# Side-chain swaps in an antibody against Gem-associated protein 7

The target is Gem-associated protein 7 from butterflies (Papilionoidea), possibly a single domain of it. Its site consists mainly of strands and loops.

Target sequence: MKSESNDDQLSSKQDARAKLRESFLKAVNSLHGESCSIFTYEQSKLTGTFSSWKPDGSEVLIHDMKTPANIVMTSALLRTPDILAIQFDNPVVLKI

Starting antibody Fv: VH: EVQLVQSGAEVKKPGSSVKVSCKASGGIFSKYNISWVRQAPGQGLEWMGVIKLRLGSIDYAQKFQGRVTITADESTSTAYMELSSLRSEDTAVYYCARMLAKDGTLFIDYWGQGTLVTVSS VL: NFMLTQPHSVSESPGKTVTISCTRSSGGDYELVVQWYQQRPGSAPTTVIYRNSNRPSGVPDRFSGSIDSSSNSASLTISGLKTEDEADYYCQSFDVPNLANVFGGGTKLTVL

Predicted starting complex, target first:
Amino acid sequence: MKSESNDDQLSSKQDARAKLRESFLKAVNSLHGESCSIFTYEQSKLTGTFSSWKPDGSEVLIHDMKTPANIVMTSALLRTPDILAIQFDNPVVLKI
Amino acid sequence: EVQLVQSGAEVKKPGSSVKVSCKASGGIFSKYNISWVRQAPGQGLEWMGVIKLRLGSIDYAQKFQGRVTITADESTSTAYMELSSLRSEDTAVYYCARMLAKDGTLFIDYWGQGTLVTVSS
Amino acid sequence: NFMLTQPHSVSESPGKTVTISCTRSSGGDYELVVQWYQQRPGSAPTTVIYRNSNRPSGVPDRFSGSIDSSSNSASLTISGLKTEDEADYYCQSFDVPNLANVFGGGTKLTVL
């Protein structure tokens, strides 16, 4: 079955990638409540409390987000494509 | 189109300050990111800092932290870079440059003409 | 902080191809993203490549850029060299943790 067509192989690889993505997002969501720094593609640093990463991976929810201008937003949704990196301030343990 | 026009050349004494202006036209200034980059004679480009007007933030290169001040006046669409405690090593051409956010990166898309600052005793 | 290292100079004949390298000293935890700037004598720089391989409008397609993640390096390739390409070329990247732009030392291209 797996070697019968390229379409079947592509579909099986796409399913595996989707499951890995879901497992990754579930593990990262265990970091709820951890303080972090967010680096953006506009070369800025935001800080705040990590809340969740949307299940489809499209957005990240940050609580008490502080901008470089020292404005604090109680709740902020950040689009994943705008995020270069998220750095957690303390050592964290992921539950996989 | 976007233009960045800088103030004229300056001659300064060691220990003094210089303030270079950069007047922008051709876009919405309140959304600009303006970097300052200098070039000593016969040397390479050196990044000094950036003001990001939409975000309301300023970042300075560590080397210049404490000596450089970057500001902007939105009413005149003009950015400024002030460098204090000048030394002979600060003799350089100072460029302002607009940074554009596009395709997942921030890069310089327009350069000012440069301002020669000469520091001599 | 990292450094970007470029050869001091390169030379090649008109019509030929030259490649200018740019090697990042460290920072392998962050994707290498490189811009390239051309500076002709007596002029302000202009942008010839952004985000590794993209050309701004008006830049000829004989300018191309590439990345080699395994060697932590970028390359600017100029084919069909013209005498007008004689200039200094600077690579530039972003130091994410320090929120700092970093320029390479520059490469003088001579077209003989």

The site includes target strand residues F39, Q43, S44, K45, L84 and A85, loop residues Y41, E42, P68 and A69, and helical P81. Antibody residues are marked VH or VL and numbered sequentially along each chain. All structures and binding effects here are computed predictions, not laboratory measurements.

Each variant makes one swap in the reference, the best design so far.

## 1. VH K52Y

What happens when tyrosine replaces this CDR-H2 lysine?

Prediction: Predicted binding is weaker. The lysine hydrogen-bonds to the backbone of target E42 and Q43 and rests against Q43. A rigid ring probably cannot reproduce that arrangement, though the variant cannot be placed reliably.

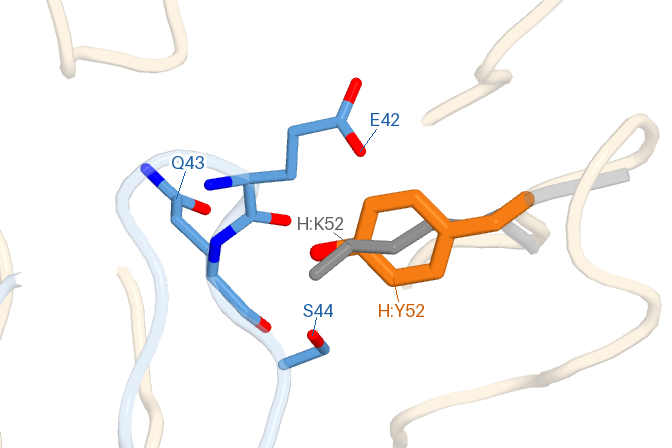
VH K52Y overlaid on the reference pose, with the old side chain gray, the new one orange, and target E42, Q43 and S44 blue. These views use one predicted model apiece and draw its polar contacts as dashes; some don't hold up in repeat predictions, and the text doesn't count them.

## 2. VH A101L

How does leucine compare with alanine in CDR-H3?

Prediction: Predicted affinity increases, and this variant becomes the reference. Both residues lie against target E42, and VH L55 now joins in, while VL N101 loses its hydrogen bond to target Q43. Fuller packing around the glutamate's carbon chain may outweigh that loss.

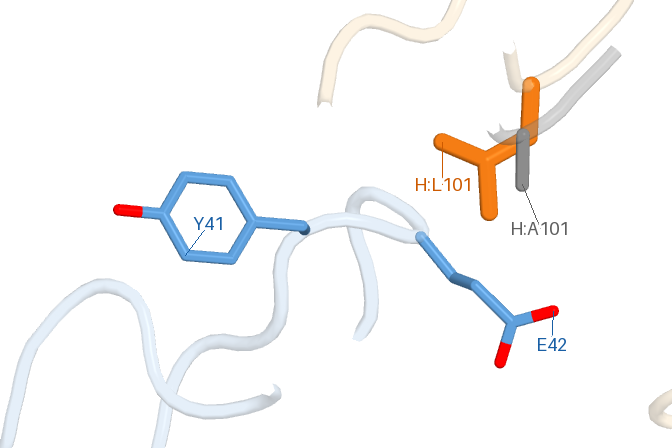
VH A101L beside target Y41 and E42.

## 3. VL Y30F

What does removing this CDR-L1 hydroxyl do?

Prediction: The swap is predicted to be beneficial and is carried forward. Tyrosine has no consistent contact, whereas phenylalanine meets target A85, whose methyl group plausibly suits a nonpolar ring. Elsewhere, VH N33 gains a hydrogen bond to target E42, and VH L106 trades its backbone hydrogen bond to target Q43 for contact with E42.

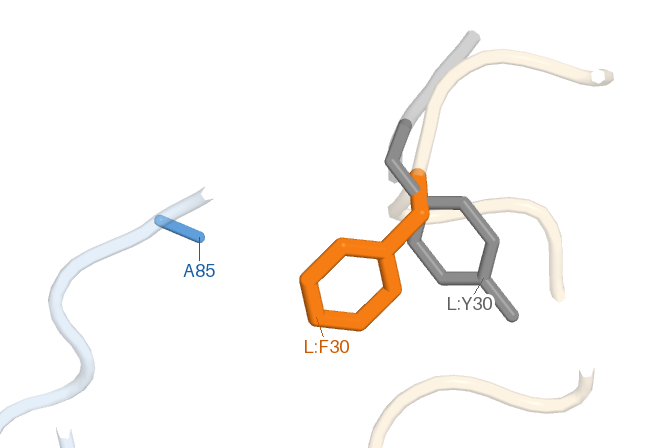
VL Y30F beside target A85.

## 4. VH K52R

Does it matter which side chain supplies the positive charge?

Prediction: Predicted affinity decreases sharply. Lysine bonds to the backbone of target E42 and Q43, but arginine keeps only the Q43 bond. Its broad, flat tip may fit poorly where a compact amine reaches both.

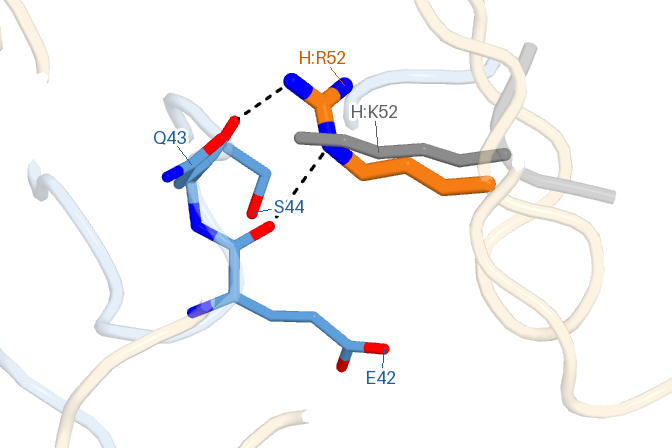
VH K52R with target E42, Q43 and S44.

## 5. VH S57M

What follows from lengthening this CDR-H2 side chain?

Prediction: With methionine, predicted binding is much weaker. Serine sits against target P68, and the variant has no dependable pose. Crowding beside the proline is one possible cause.

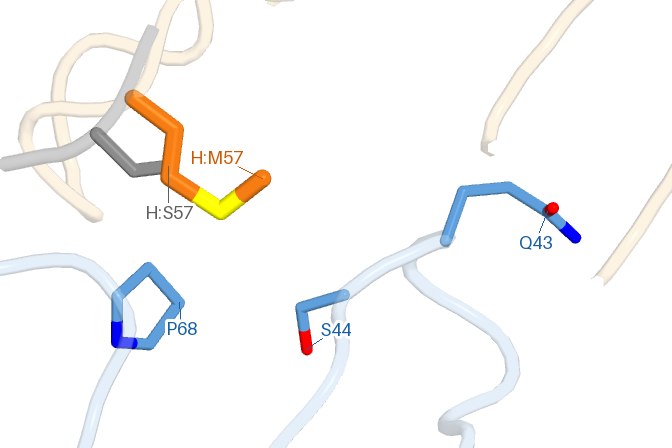
VH S57M near target Q43, S44 and P68.

## 6. VH R54Y

How does an aromatic ring compare with this CDR-H2 arginine?

Prediction: Tyrosine is predicted to be strongly deleterious. The salt bridge to target E42 disappears and no lasting contact replaces it, suggesting that charge pairing matters here.

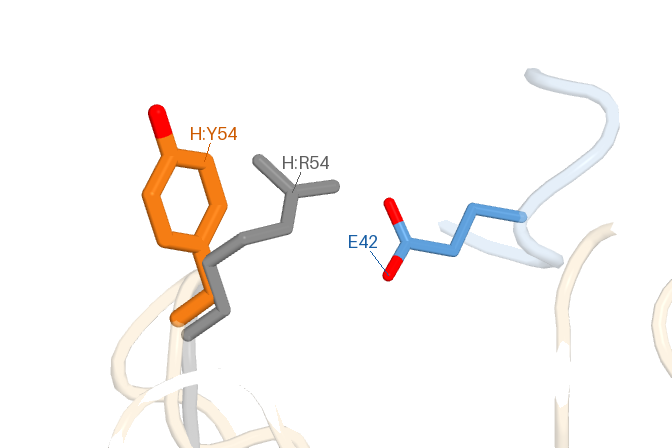
VH R54Y with target E42.

## 7. VH L101K

What if this leucine becomes a charged residue?

Prediction: The swap is predicted to be neutral, so the reference keeps leucine. Lysine still contacts target E42 and adds Y41, but forms no salt bridge, and VH N33 loses its bond to E42. Lysine's hydrocarbon stem probably stands in for leucine.

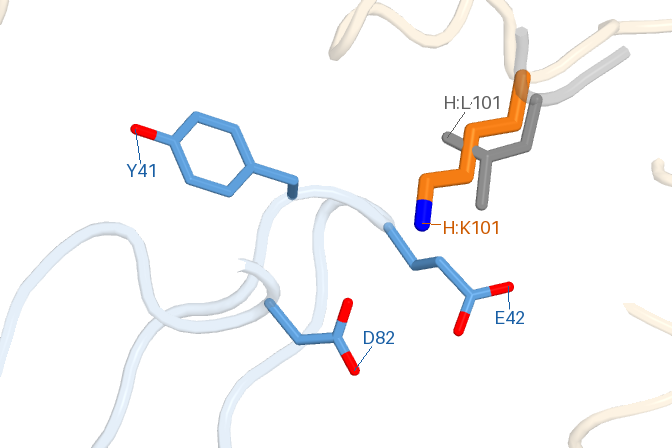
VH L101K near target Y41, E42 and D82.

## 8. VL L99I

What does moving a branch point in CDR-L3 do?

Prediction: Predicted affinity decreases. Isoleucine retains leucine's contacts with target S44 and K45 and adds F39 and Q43, while VH L55 leaves target E42. That loss may contribute, but the contacts give no clear explanation.

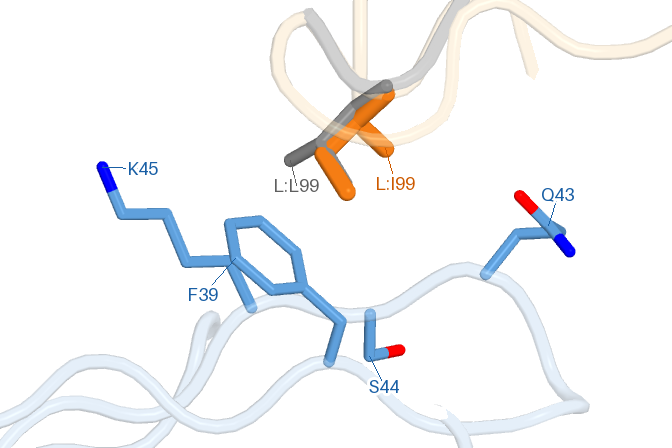
VL L99I with target F39, Q43, S44 and K45.

## 9. VH G56A

What is the effect of an extra methyl group in CDR-H2?

Prediction: Predicted binding is about the same, and glycine stays. Either residue only grazes target A69. VH L106 regains its backbone bond to target Q43, while it and VH N33 lose contacts with target E42, perhaps an even exchange.

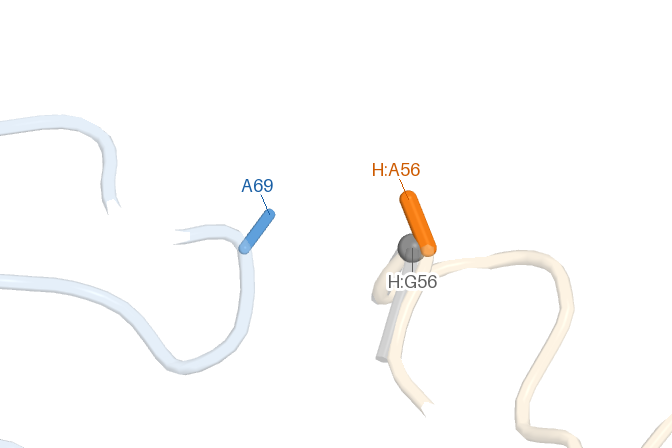
VH G56A beside target A69.

## 10. VH L106H

How does histidine fare in place of this CDR-H3 leucine?

Prediction: Predicted binding is far weaker. Leucine nestles against target E42 and Q43, whereas the variant's placement is uncertain. A flat, polar ring may be unable to supply the same packing.

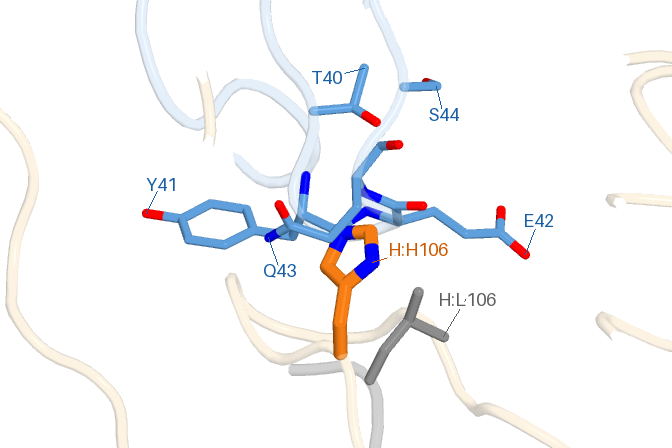
VH L106H overlaid on the reference pose, with target T40 through S44.

## 11. VL F94A

What happens without this CDR-L3 ring?

Prediction: The swap is predicted to be deleterious. Phenylalanine lies against target Q43, which alanine scarcely reaches, probably leaving the glutamine less covered.

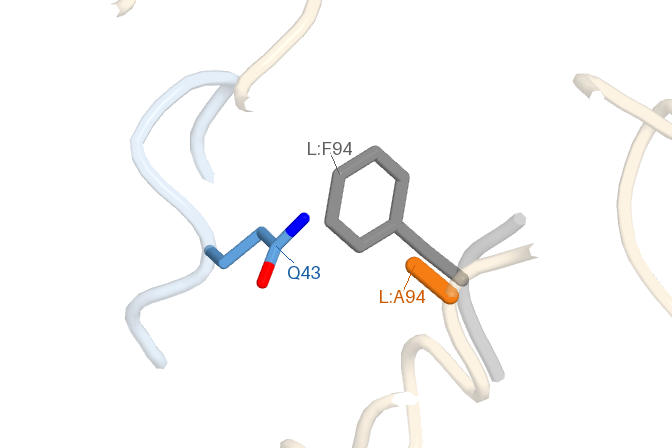
VL F94A beside target Q43.

## 12. VH T105P

How does CDR-H3 respond to proline?

Prediction: Predicted affinity decreases greatly. Proline presses on target Y41, which threonine only brushes. VH L101 also reaches Y41, VH L106 forms a backbone hydrogen bond with it, and VL N101 bonds to target Q43. However, VH K52 loses its bond to the target E42 backbone. That loss, or strain from proline's restricted backbone, may outweigh the gains.

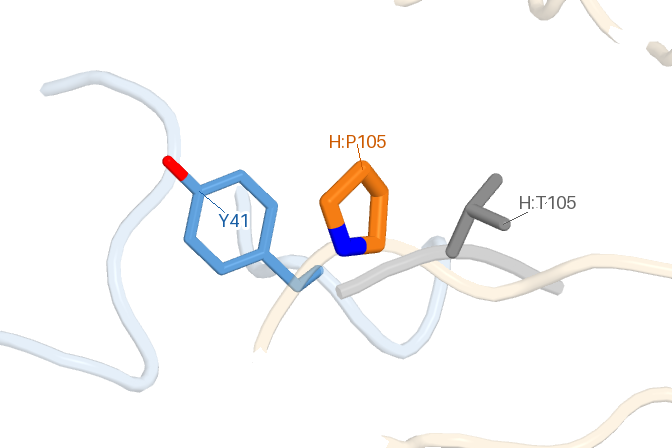
VH T105P with target Y41.

## 13. VH G104Q

What if this CDR-H3 glycine acquires a long side chain?

Prediction: Predicted binding is stronger, making this the new reference. Glycine hardly meets target Y41, while glutamine rests against it and hydrogen-bonds to the backbone of target P81. VH L106 recovers its backbone bond to target Q43, although VL F30 loosens from target A85. The added reach probably fills unused space.

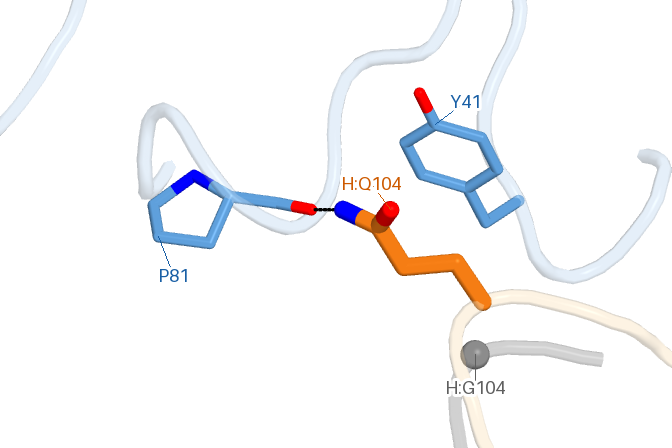
VH G104Q with target Y41 and P81.

## 14. VH Q104K

How does lysine compare at the same position?

Prediction: Predicted affinity is essentially unchanged, and glutamine remains. Lysine preserves the contact with target Y41 without bonding to P81, suggesting that packing against the ring matters more than that hydrogen bond.

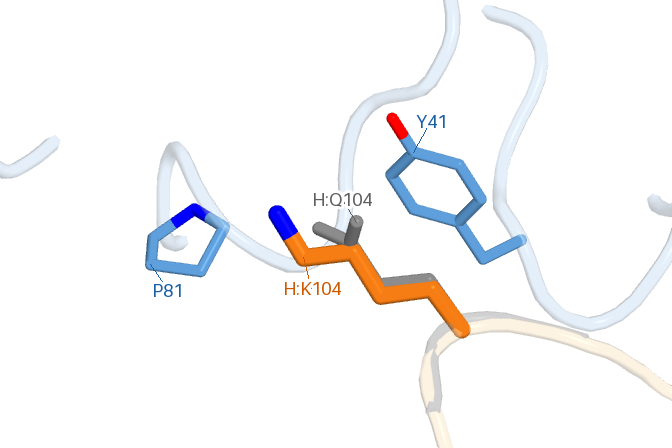
VH Q104K with target Y41 and P81.

## 15. VL N101R

What does arginine do at this CDR-L3 position?

Prediction: It is predicted to be highly deleterious. Asparagine only skims target Q43, whereas arginine lies against it and donates a hydrogen bond. VL F30 regains target A85, but VH N33 loses its bond to target E42. These contacts do not explain so large a drop; burying a bulky, charged group might.

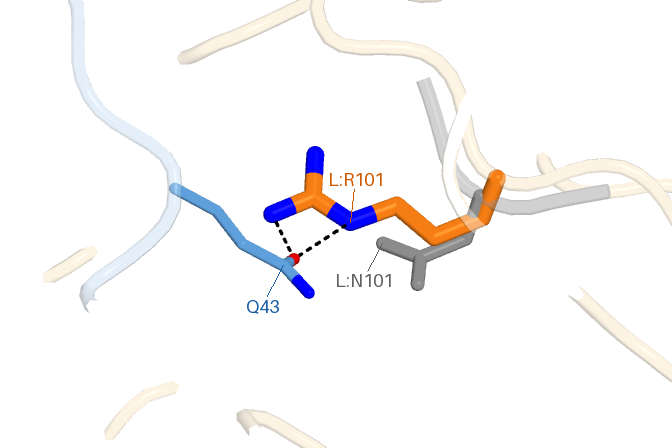
VL N101R beside target Q43.

## 16. VL F30H

What follows from a smaller, polar ring in CDR-L1?

Prediction: Histidine makes predicted binding weaker. Phenylalanine lightly touches target L84 and A85, while histidine, like the earlier tyrosine, holds no stable contact. This patch appears to prefer a nonpolar partner.

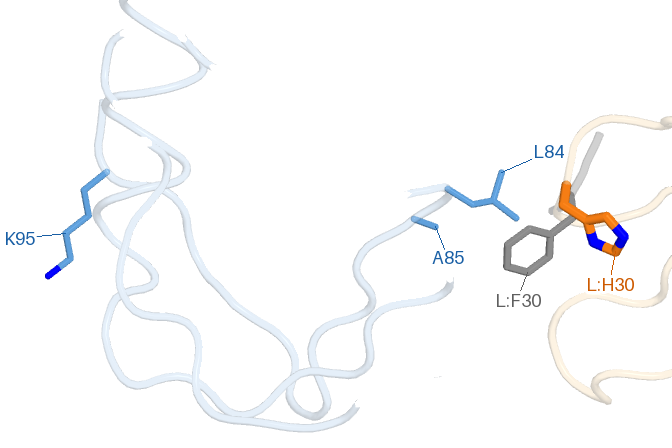
VL F30H near target L84, A85 and K95.

## 17. VH L101S

What if a short, polar residue replaces this leucine?

Prediction: With serine, predicted affinity decreases. Leucine covers target Y41 and E42, but serine only just reaches E42, and VH N33 and VH L55 lose their contacts with it. Alanine and serine both trail leucine while lysine matches it, so length seems to be what counts.

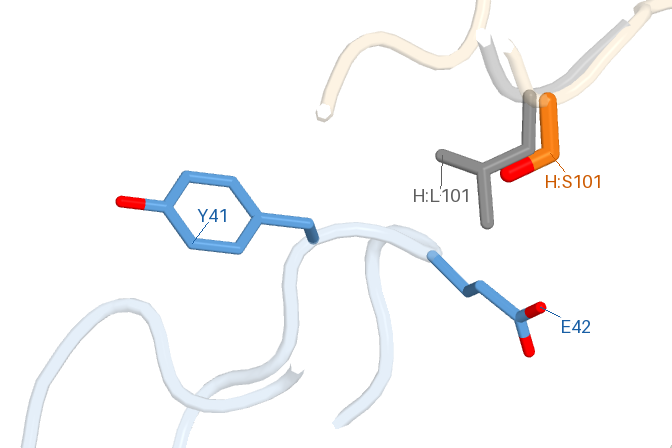
VH L101S beside target Y41 and E42.

## The final design and the target's preferences

Variant 13 is the best overall, carrying VH A101L, VL Y30F and VH G104Q. Its predicted binding is much stronger than the starting design's, and its interface is modelled with moderate confidence.

Final sequences: VH: EVQLVQSGAEVKKPGSSVKVSCKASGGIFSKYNISWVRQAPGQGLEWMGVIKLRLGSIDYAQKFQGRVTITADESTSTAYMELSSLRSEDTAVYYCARMLLKDQTLFIDYWGQGTLVTVSS VL: NFMLTQPHSVSESPGKTVTISCTRSSGGDFELVVQWYQQRPGSAPTTVIYRNSNRPSGVPDRFSGSIDSSSNSASLTISGLKTEDEADYYCQSFDVPNLANVFGGGTKLTVL

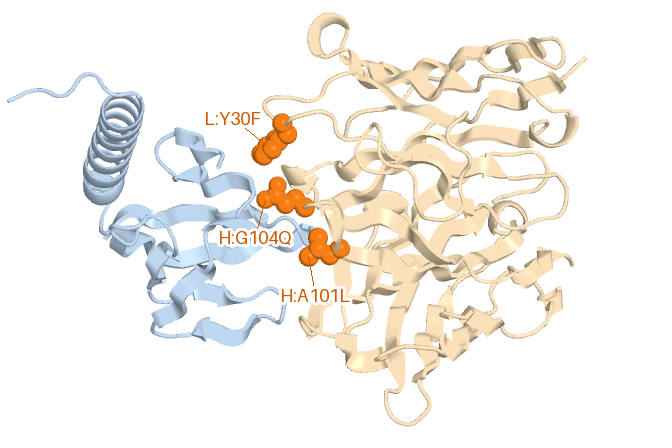
The final complex, with the target pale blue, the binder pale orange and side chains that differ from the start as orange spheres.

The predictions favor a binder that surrounds target E42 and Q43. The polar contacts come from lysine at VH 52 for their backbone, arginine at VH 54 for the E42 charge, and a hydrogen bond from VH N33. Packing comes from leucine at VH 106 and phenylalanine at VL 94, supported by VH L55.

Around this core, they favor long side chains at VH 101 and VH 104 against target Y41, a nonpolar ring at VL 30 near target A85, and leucine at VL 99 against target S44 and K45. VL V96 contacts target F39 and L84, but no alternative is tested.

They disfavor methionine for the small serine at VH 57, proline at VH 105, arginine at VH 52 or VL 101, and short side chains or polar rings at the packing positions tested. Added contacts alone are a poor guide to predicted affinity, especially when they come at the cost of those around target E42.